The target here is 2-C-methyl-D-erythritol 4-phosphate cytidylyltransferase from Gammaproteobacteria, and the binder is a 70-residue minibinder. Structures and binding outcomes alike are computed from predicted complexes, not measured.

Target sequence: MNNKVWAVVPAAGIGSRMQADRPKQYLILNNQPVIVHSLQRLISHPLIEGVVVALSANDPYWPSLNLPSHWPIHTTLGGEHRADSVSNALEFLKNLTQRDPWVLVHDAARPCIRHSDIDSMLQQLSDDPVGGILGVPLSETIKRVNADNTIEATVDRTGLWRASTPQMFRLRGLAEALTQAKQCNINVTDEASAMEFMGLVPKMVAGHADNIKITLPQDLALAALFLQQQNNGEAA
Starting binder sequence: SKISEEEFFAERRRELEEAVARGENPEVARFLIAKRALVSLADRRGMQVPIIEYDDTAEELERRAREILR

The starting design lays its second helix, plus a loop further along the chain, against a patch of target helices and loops. On the helix, binder F31 sits against target I43, H70 and P72, with V28 beside it on H70 and P72. L32 rests on P72 and E49, and V39 covers P46. The polar contacts sit among these: E27 hydrogen-bonds to S69, the K35 side chain hydrogen-bonds to the backbone of I43, H45 and I48, and R36 forms a salt bridge with E49 while lying near the like-charged K4. In the loop, the backbones of I52 and D56 hydrogen-bond to Q40 and H70, and Y54 rests against Q40, P68 and W71. Each trial below changes the parent sequence, meaning the best design so far.

Trial 1 is the substitution F31K, in the middle of the binding helix. It is predicted to bind far worse, so the parent sequence stays as it is. F31 covers I43, H70 and P72, whereas the model finds no reliable placement for K31. A likely reason is that a charged, flexible chain is a poor replacement for an aromatic ring on a largely nonpolar surface.

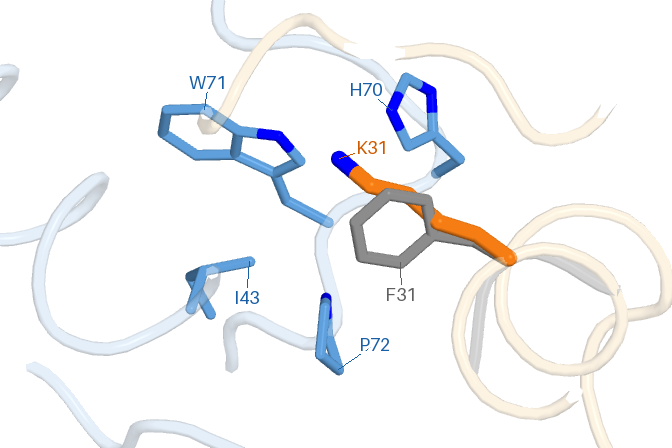
Close-up of F31K laid onto the earlier design's pose, with the old side chain gray, the new one orange, and target residues I43, H70, W71 and P72 blue. Dashes in these pictures mark polar contacts in a single prediction; the text goes by what most predictions agree on, which may be fewer bonds.

Trial 2 is V39P, further along the same helix. By the score it is far inferior, and the parent sequence is unchanged. V39 rests on target P46; the position of P39 can't be trusted in the model. Proline fits poorly inside a helix, so the substitution probably disturbs the binder's own backbone as well as this contact.

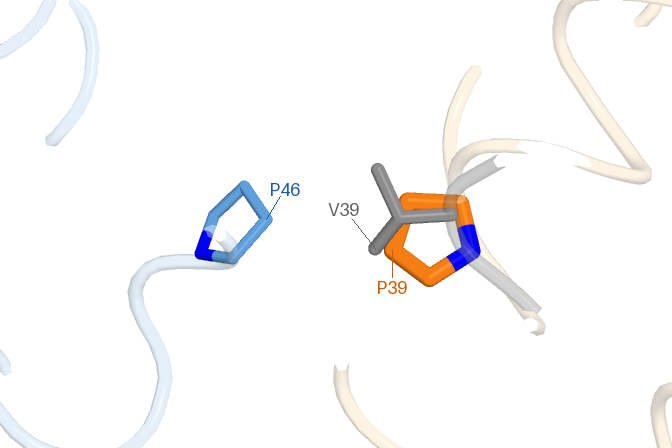
Close-up of V39P laid onto the earlier design's pose, with target residue P46.

Trial 3 pairs F31Y with L32R, two neighbors on the helix. Predicted affinity falls, and the pair is not carried forward. Before the change, F31 covers I43, H70 and P72 while L32 touches E49 and P72; afterwards neither new side chain has a dependable position. Putting a charge in place of nonpolar L32 may contribute, but this trial can't divide the blame between the two.

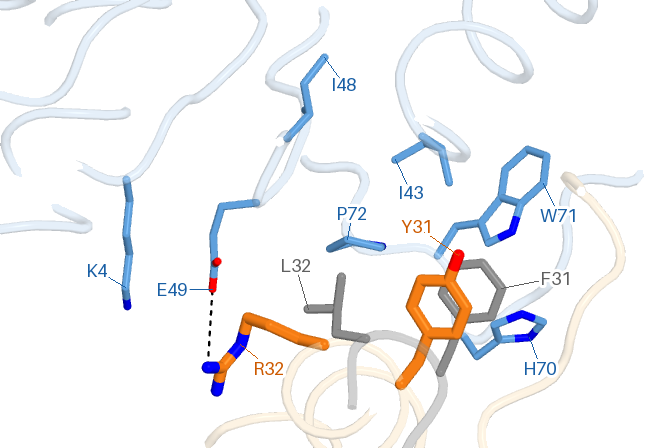
Close-up of F31Y and L32R, with target residues K4, I43, I48, E49, H70, W71 and P72.

Trial 4 is R36V, which trades a charged side chain for a small nonpolar one. The substitution is predicted to be very harmful, leaving the parent sequence in place. R36 has a salt bridge to target E49, even though K4 is a like charge close by. V36 can't form that salt bridge, and its placement is uncertain. Losing the opposite charge is the simplest explanation.

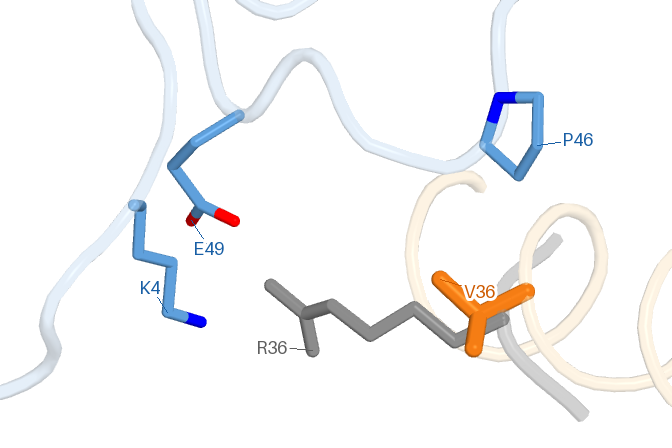
Close-up of R36V, with target residues K4, P46 and E49.

Trial 5 stays at that position with R36F. Again the prediction is far worse binding, and the parent sequence stands. Phenylalanine offers much more nonpolar surface than valine, but it has no charge for E49 either, and the model doesn't place it dependably. The two results together suggest that the positive charge matters more here than added bulk.

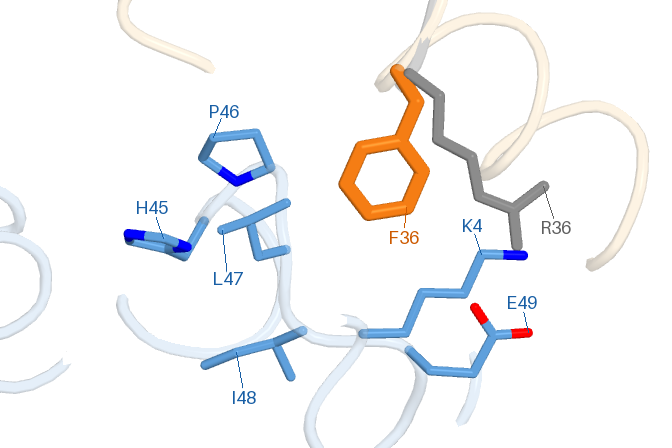
Close-up of R36F laid onto the earlier design's pose, with target residues K4, H45, P46, L47, I48 and E49.

Trial 6 is L32R alone, without the change at F31. Its predicted affinity drops sharply, so L32 remains in the parent sequence. L32 touches both P72 and E49. An arginine might seem attractive beside E49, yet R32 gets no trustworthy position. The likely cost is swapping a compact nonpolar side chain for a longer, charged one. It also shows that L32R is harmful by itself, although F31Y remains untested alone.

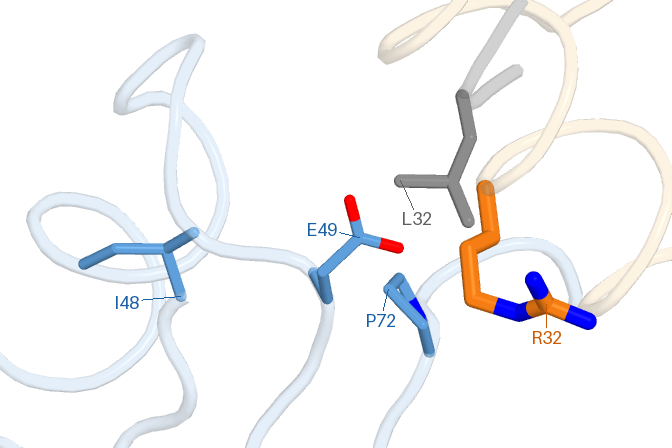
Close-up of L32R, with target residues I48, E49 and P72.

Trial 7 moves to the loop with I52P. It is inferior by the score, and the parent sequence keeps its isoleucine. The backbone of I52 hydrogen-bonds to target Q40 while its side chain rests on S44; the model is unsure where P52 goes. Because proline changes the backbone itself, that hydrogen bond is a plausible casualty.

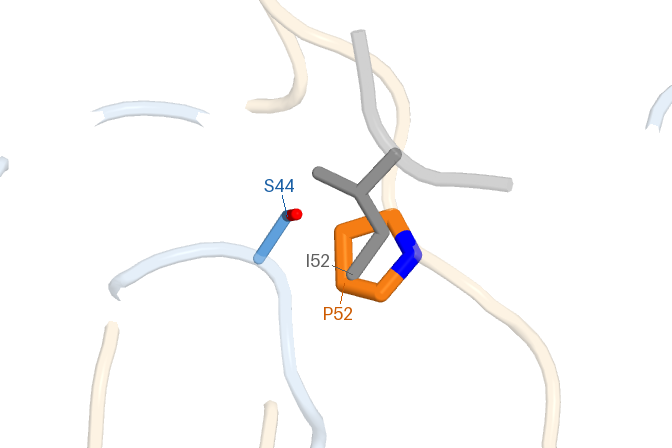
Close-up of I52P, with target residue S44.

Trial 8 returns to the helix with F31H. This one is predicted to bind far worse, and F31 stays. Histidine is aromatic, but it is smaller and more polar than phenylalanine, and H31 has no well-defined place against I43, H70 and P72. An aromatic ring alone is evidently not enough in the model; size and nonpolar character probably count too.

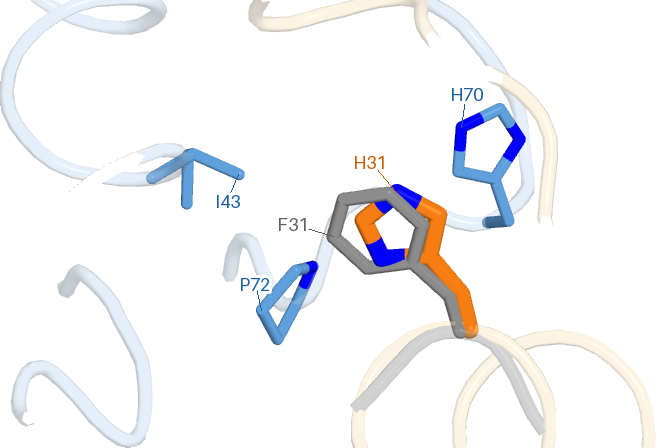
Close-up of F31H laid onto the earlier design's pose, with target residues I43, H70 and P72.

Trial 9 is T57D, near the edge of the loop contact. The substitution is predicted to be helpful, and D57 joins the parent sequence. T57 only grazes target H70, while D57 rests against it more fully. An acidic side chain may suit a neighboring histidine, though the contacts don't show a salt bridge.

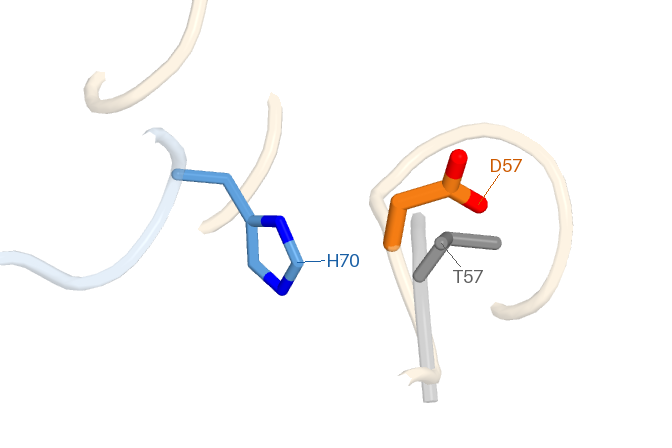
Close-up of T57D, with target residue H70.

Trial 10 is N25D, in the loop just before the binding helix. It is predicted to be harmless, with binding about the same, so the parent sequence keeps N25. Neither N25 nor D25 makes a lasting contact with the target, which fits the lack of a clear effect.

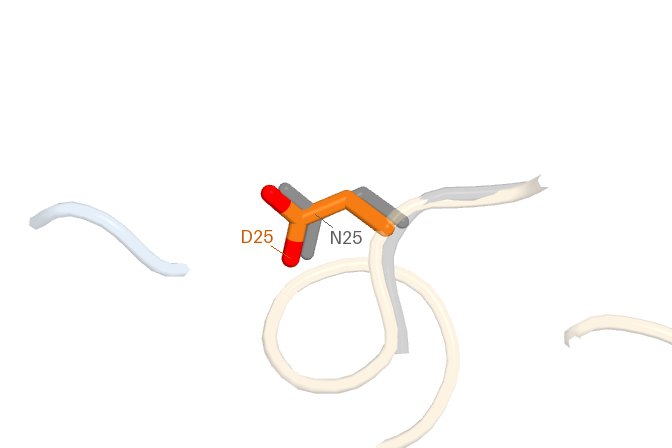
Close-up of N25D, with no target residue near enough to be drawn.

Trial 11 combines K35G on the helix with D56H in the loop. The pair is far inferior by the score and is dropped. K35 hydrogen-bonds through its side chain to the backbone of I43, H45 and I48 and also covers P46, while D56 uses its own backbone to hydrogen-bond to H70. Neither replacement is placed reliably. Glycine has no side chain to replace lysine's contacts, but the share owed to D56H is unknown.

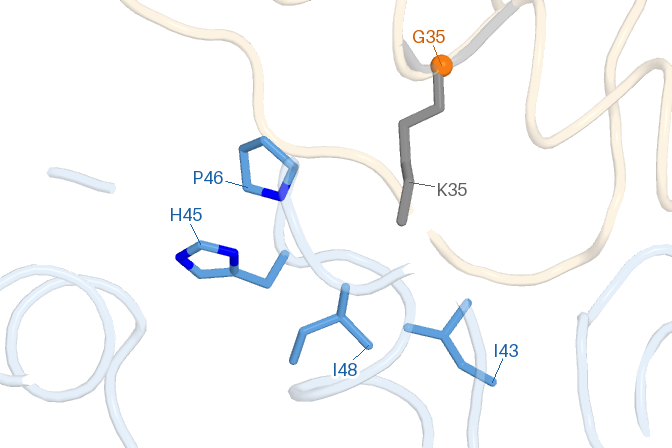
Close-up of K35G laid onto the earlier design's pose, with target residues I43, H45, P46 and I48.

Trial 12 is V39A, a small trim at the position where proline was tried. Predicted affinity rises by a large margin, and A39 enters the parent sequence alongside D57. Both V39 and A39 rest on P46, so the contact list doesn't explain the size of the gain. A smaller side chain may simply fit more easily beside that proline.

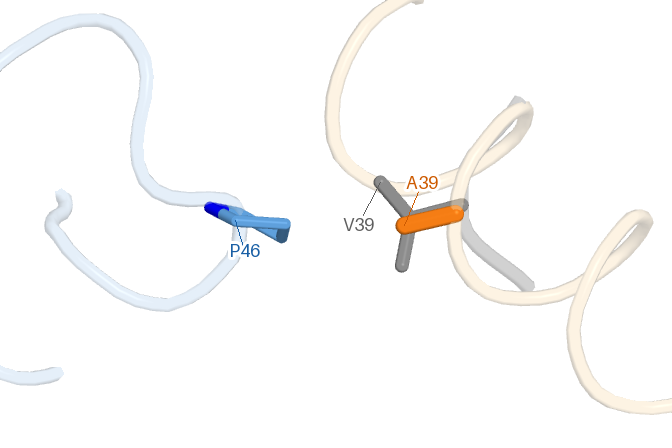
Close-up of V39A, with target residue P46.

Trial 13 is K35Y, which tests K35 without any other change. It is predicted to bind far worse, so the lysine stays. K35 hydrogen-bonds to the backbone of I43, H45 and I48 and rests on H45 and P46, while Y35 has no settled position. Tyrosine is polar at its tip, but it is bulky and lacks lysine's flexible, charged chain, which probably makes it a poor stand-in.

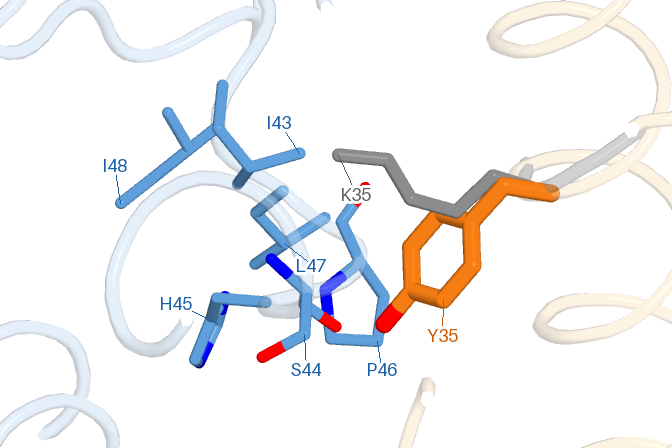
Close-up of K35Y laid onto the earlier design's pose, with target residues I43, S44, H45, P46, L47 and I48.

Trial 14 joins F31W on the helix with E53S in the loop. Together they are predicted to bind better, and both enter the parent sequence. W31 keeps the contacts with I43, H70 and P72 and adds a hydrogen bond to H70; residue 53 only skims Q40 before and after. There are losses elsewhere: Y54 gives up a hydrogen bond to the backbone of N66, and D57 pulls back from H70. The larger aromatic side chain is a reasonable explanation for the gain, but E53S is not tested separately.

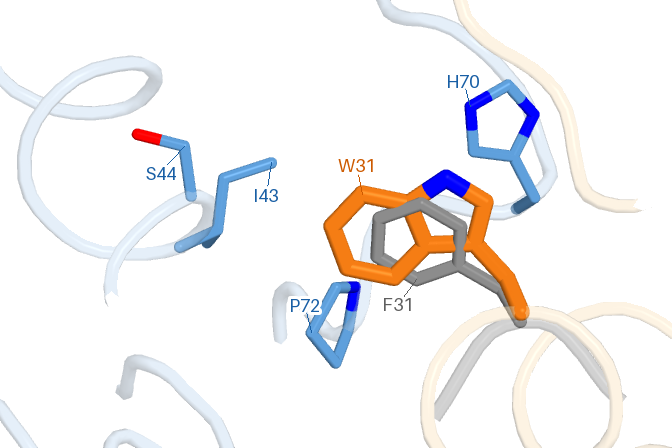
Close-up of F31W, with target residues I43, S44, H70 and P72.

Trial 15 is D57S, at the position changed earlier from threonine. The result is predicted to be very harmful, and D57 stays. In this parent sequence D57 only lightly touches H70, and S57 does the same, so the contacts don't account for such a large drop. Loss of the negative charge is one possibility.

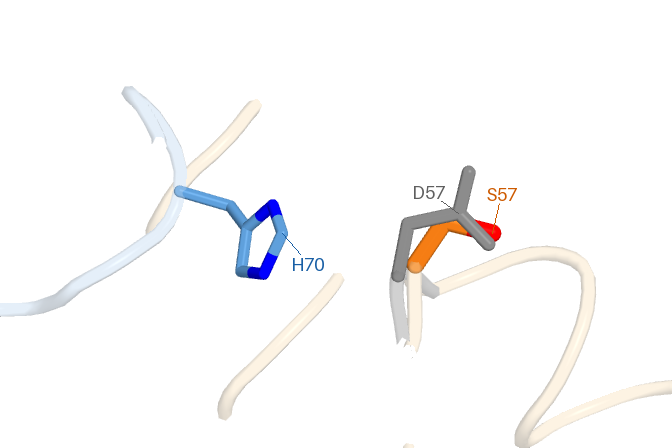
Close-up of D57S, with target residue H70.

Trial 16 is L32Y, another test of the leucine beside E49 and P72. By the score it is far inferior, and the parent sequence keeps L32. Y32 has no dependable placement, whereas L32 touches both target residues. Tyrosine is larger and more polar, so poor fit is a likely reason.

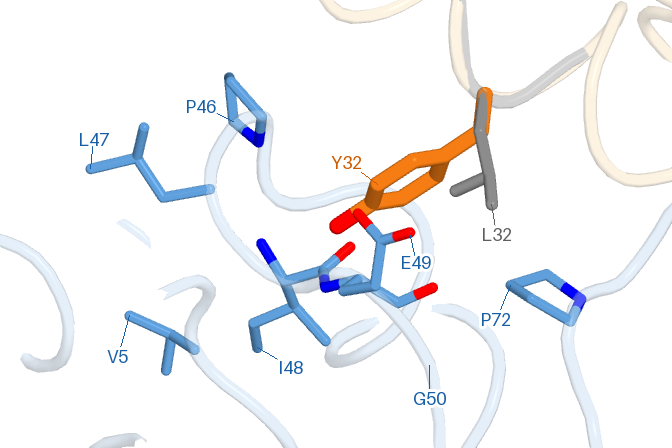
Close-up of L32Y laid onto the earlier design's pose, with target residues V5, P46, L47, I48, E49, G50 and P72.

The overall best is therefore the parent sequence left after trial 14, carrying F31W, V39A, E53S and T57D. It is predicted to bind far better than the starting design.

Final binder sequence: SKISEEEFFAERRRELEEAVARGENPEVARWLIAKRALASLADRRGMQVPIISYDDDAEELERRAREILR

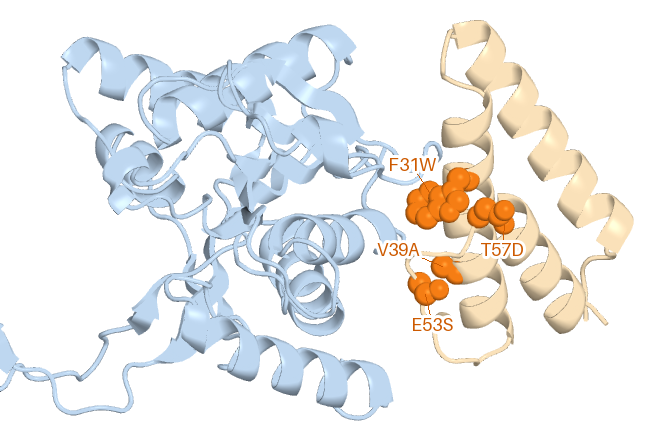
The whole final complex, with the target pale blue, the binder pale orange, and the side chains that differ from the start shown as orange spheres.

What this target wants, as far as the predictions go, is a helix with a nonpolar face and a few well-placed charges. Position 31 favors a large, mostly nonpolar aromatic against I43, H70 and P72: tryptophan does well, though it arrives with E53S, while lysine and histidine do badly. Position 32 favors leucine by E49 and P72; arginine and tyrosine both fail there. Position 39 favors a small side chain on P46, with alanine ahead of valine and proline best avoided.

The charged positions are just as demanding. Keep lysine at 35, where its side chain reaches the backbone of I43, H45 and I48, and keep arginine at 36 to pair with E49, since neither valine nor phenylalanine replaces it. In the loop, avoid proline at 52, where the backbone bonds to Q40, and prefer aspartate at 57 near H70, even though the contacts only partly explain why. The backbone bond from D56 to H70 persists in the final design, but D56H is only tested together with K35G, so its own importance remains open. E27, V28 and Y54 also hold contacts in the final model; they are sensible to keep, but no trial tests them directly.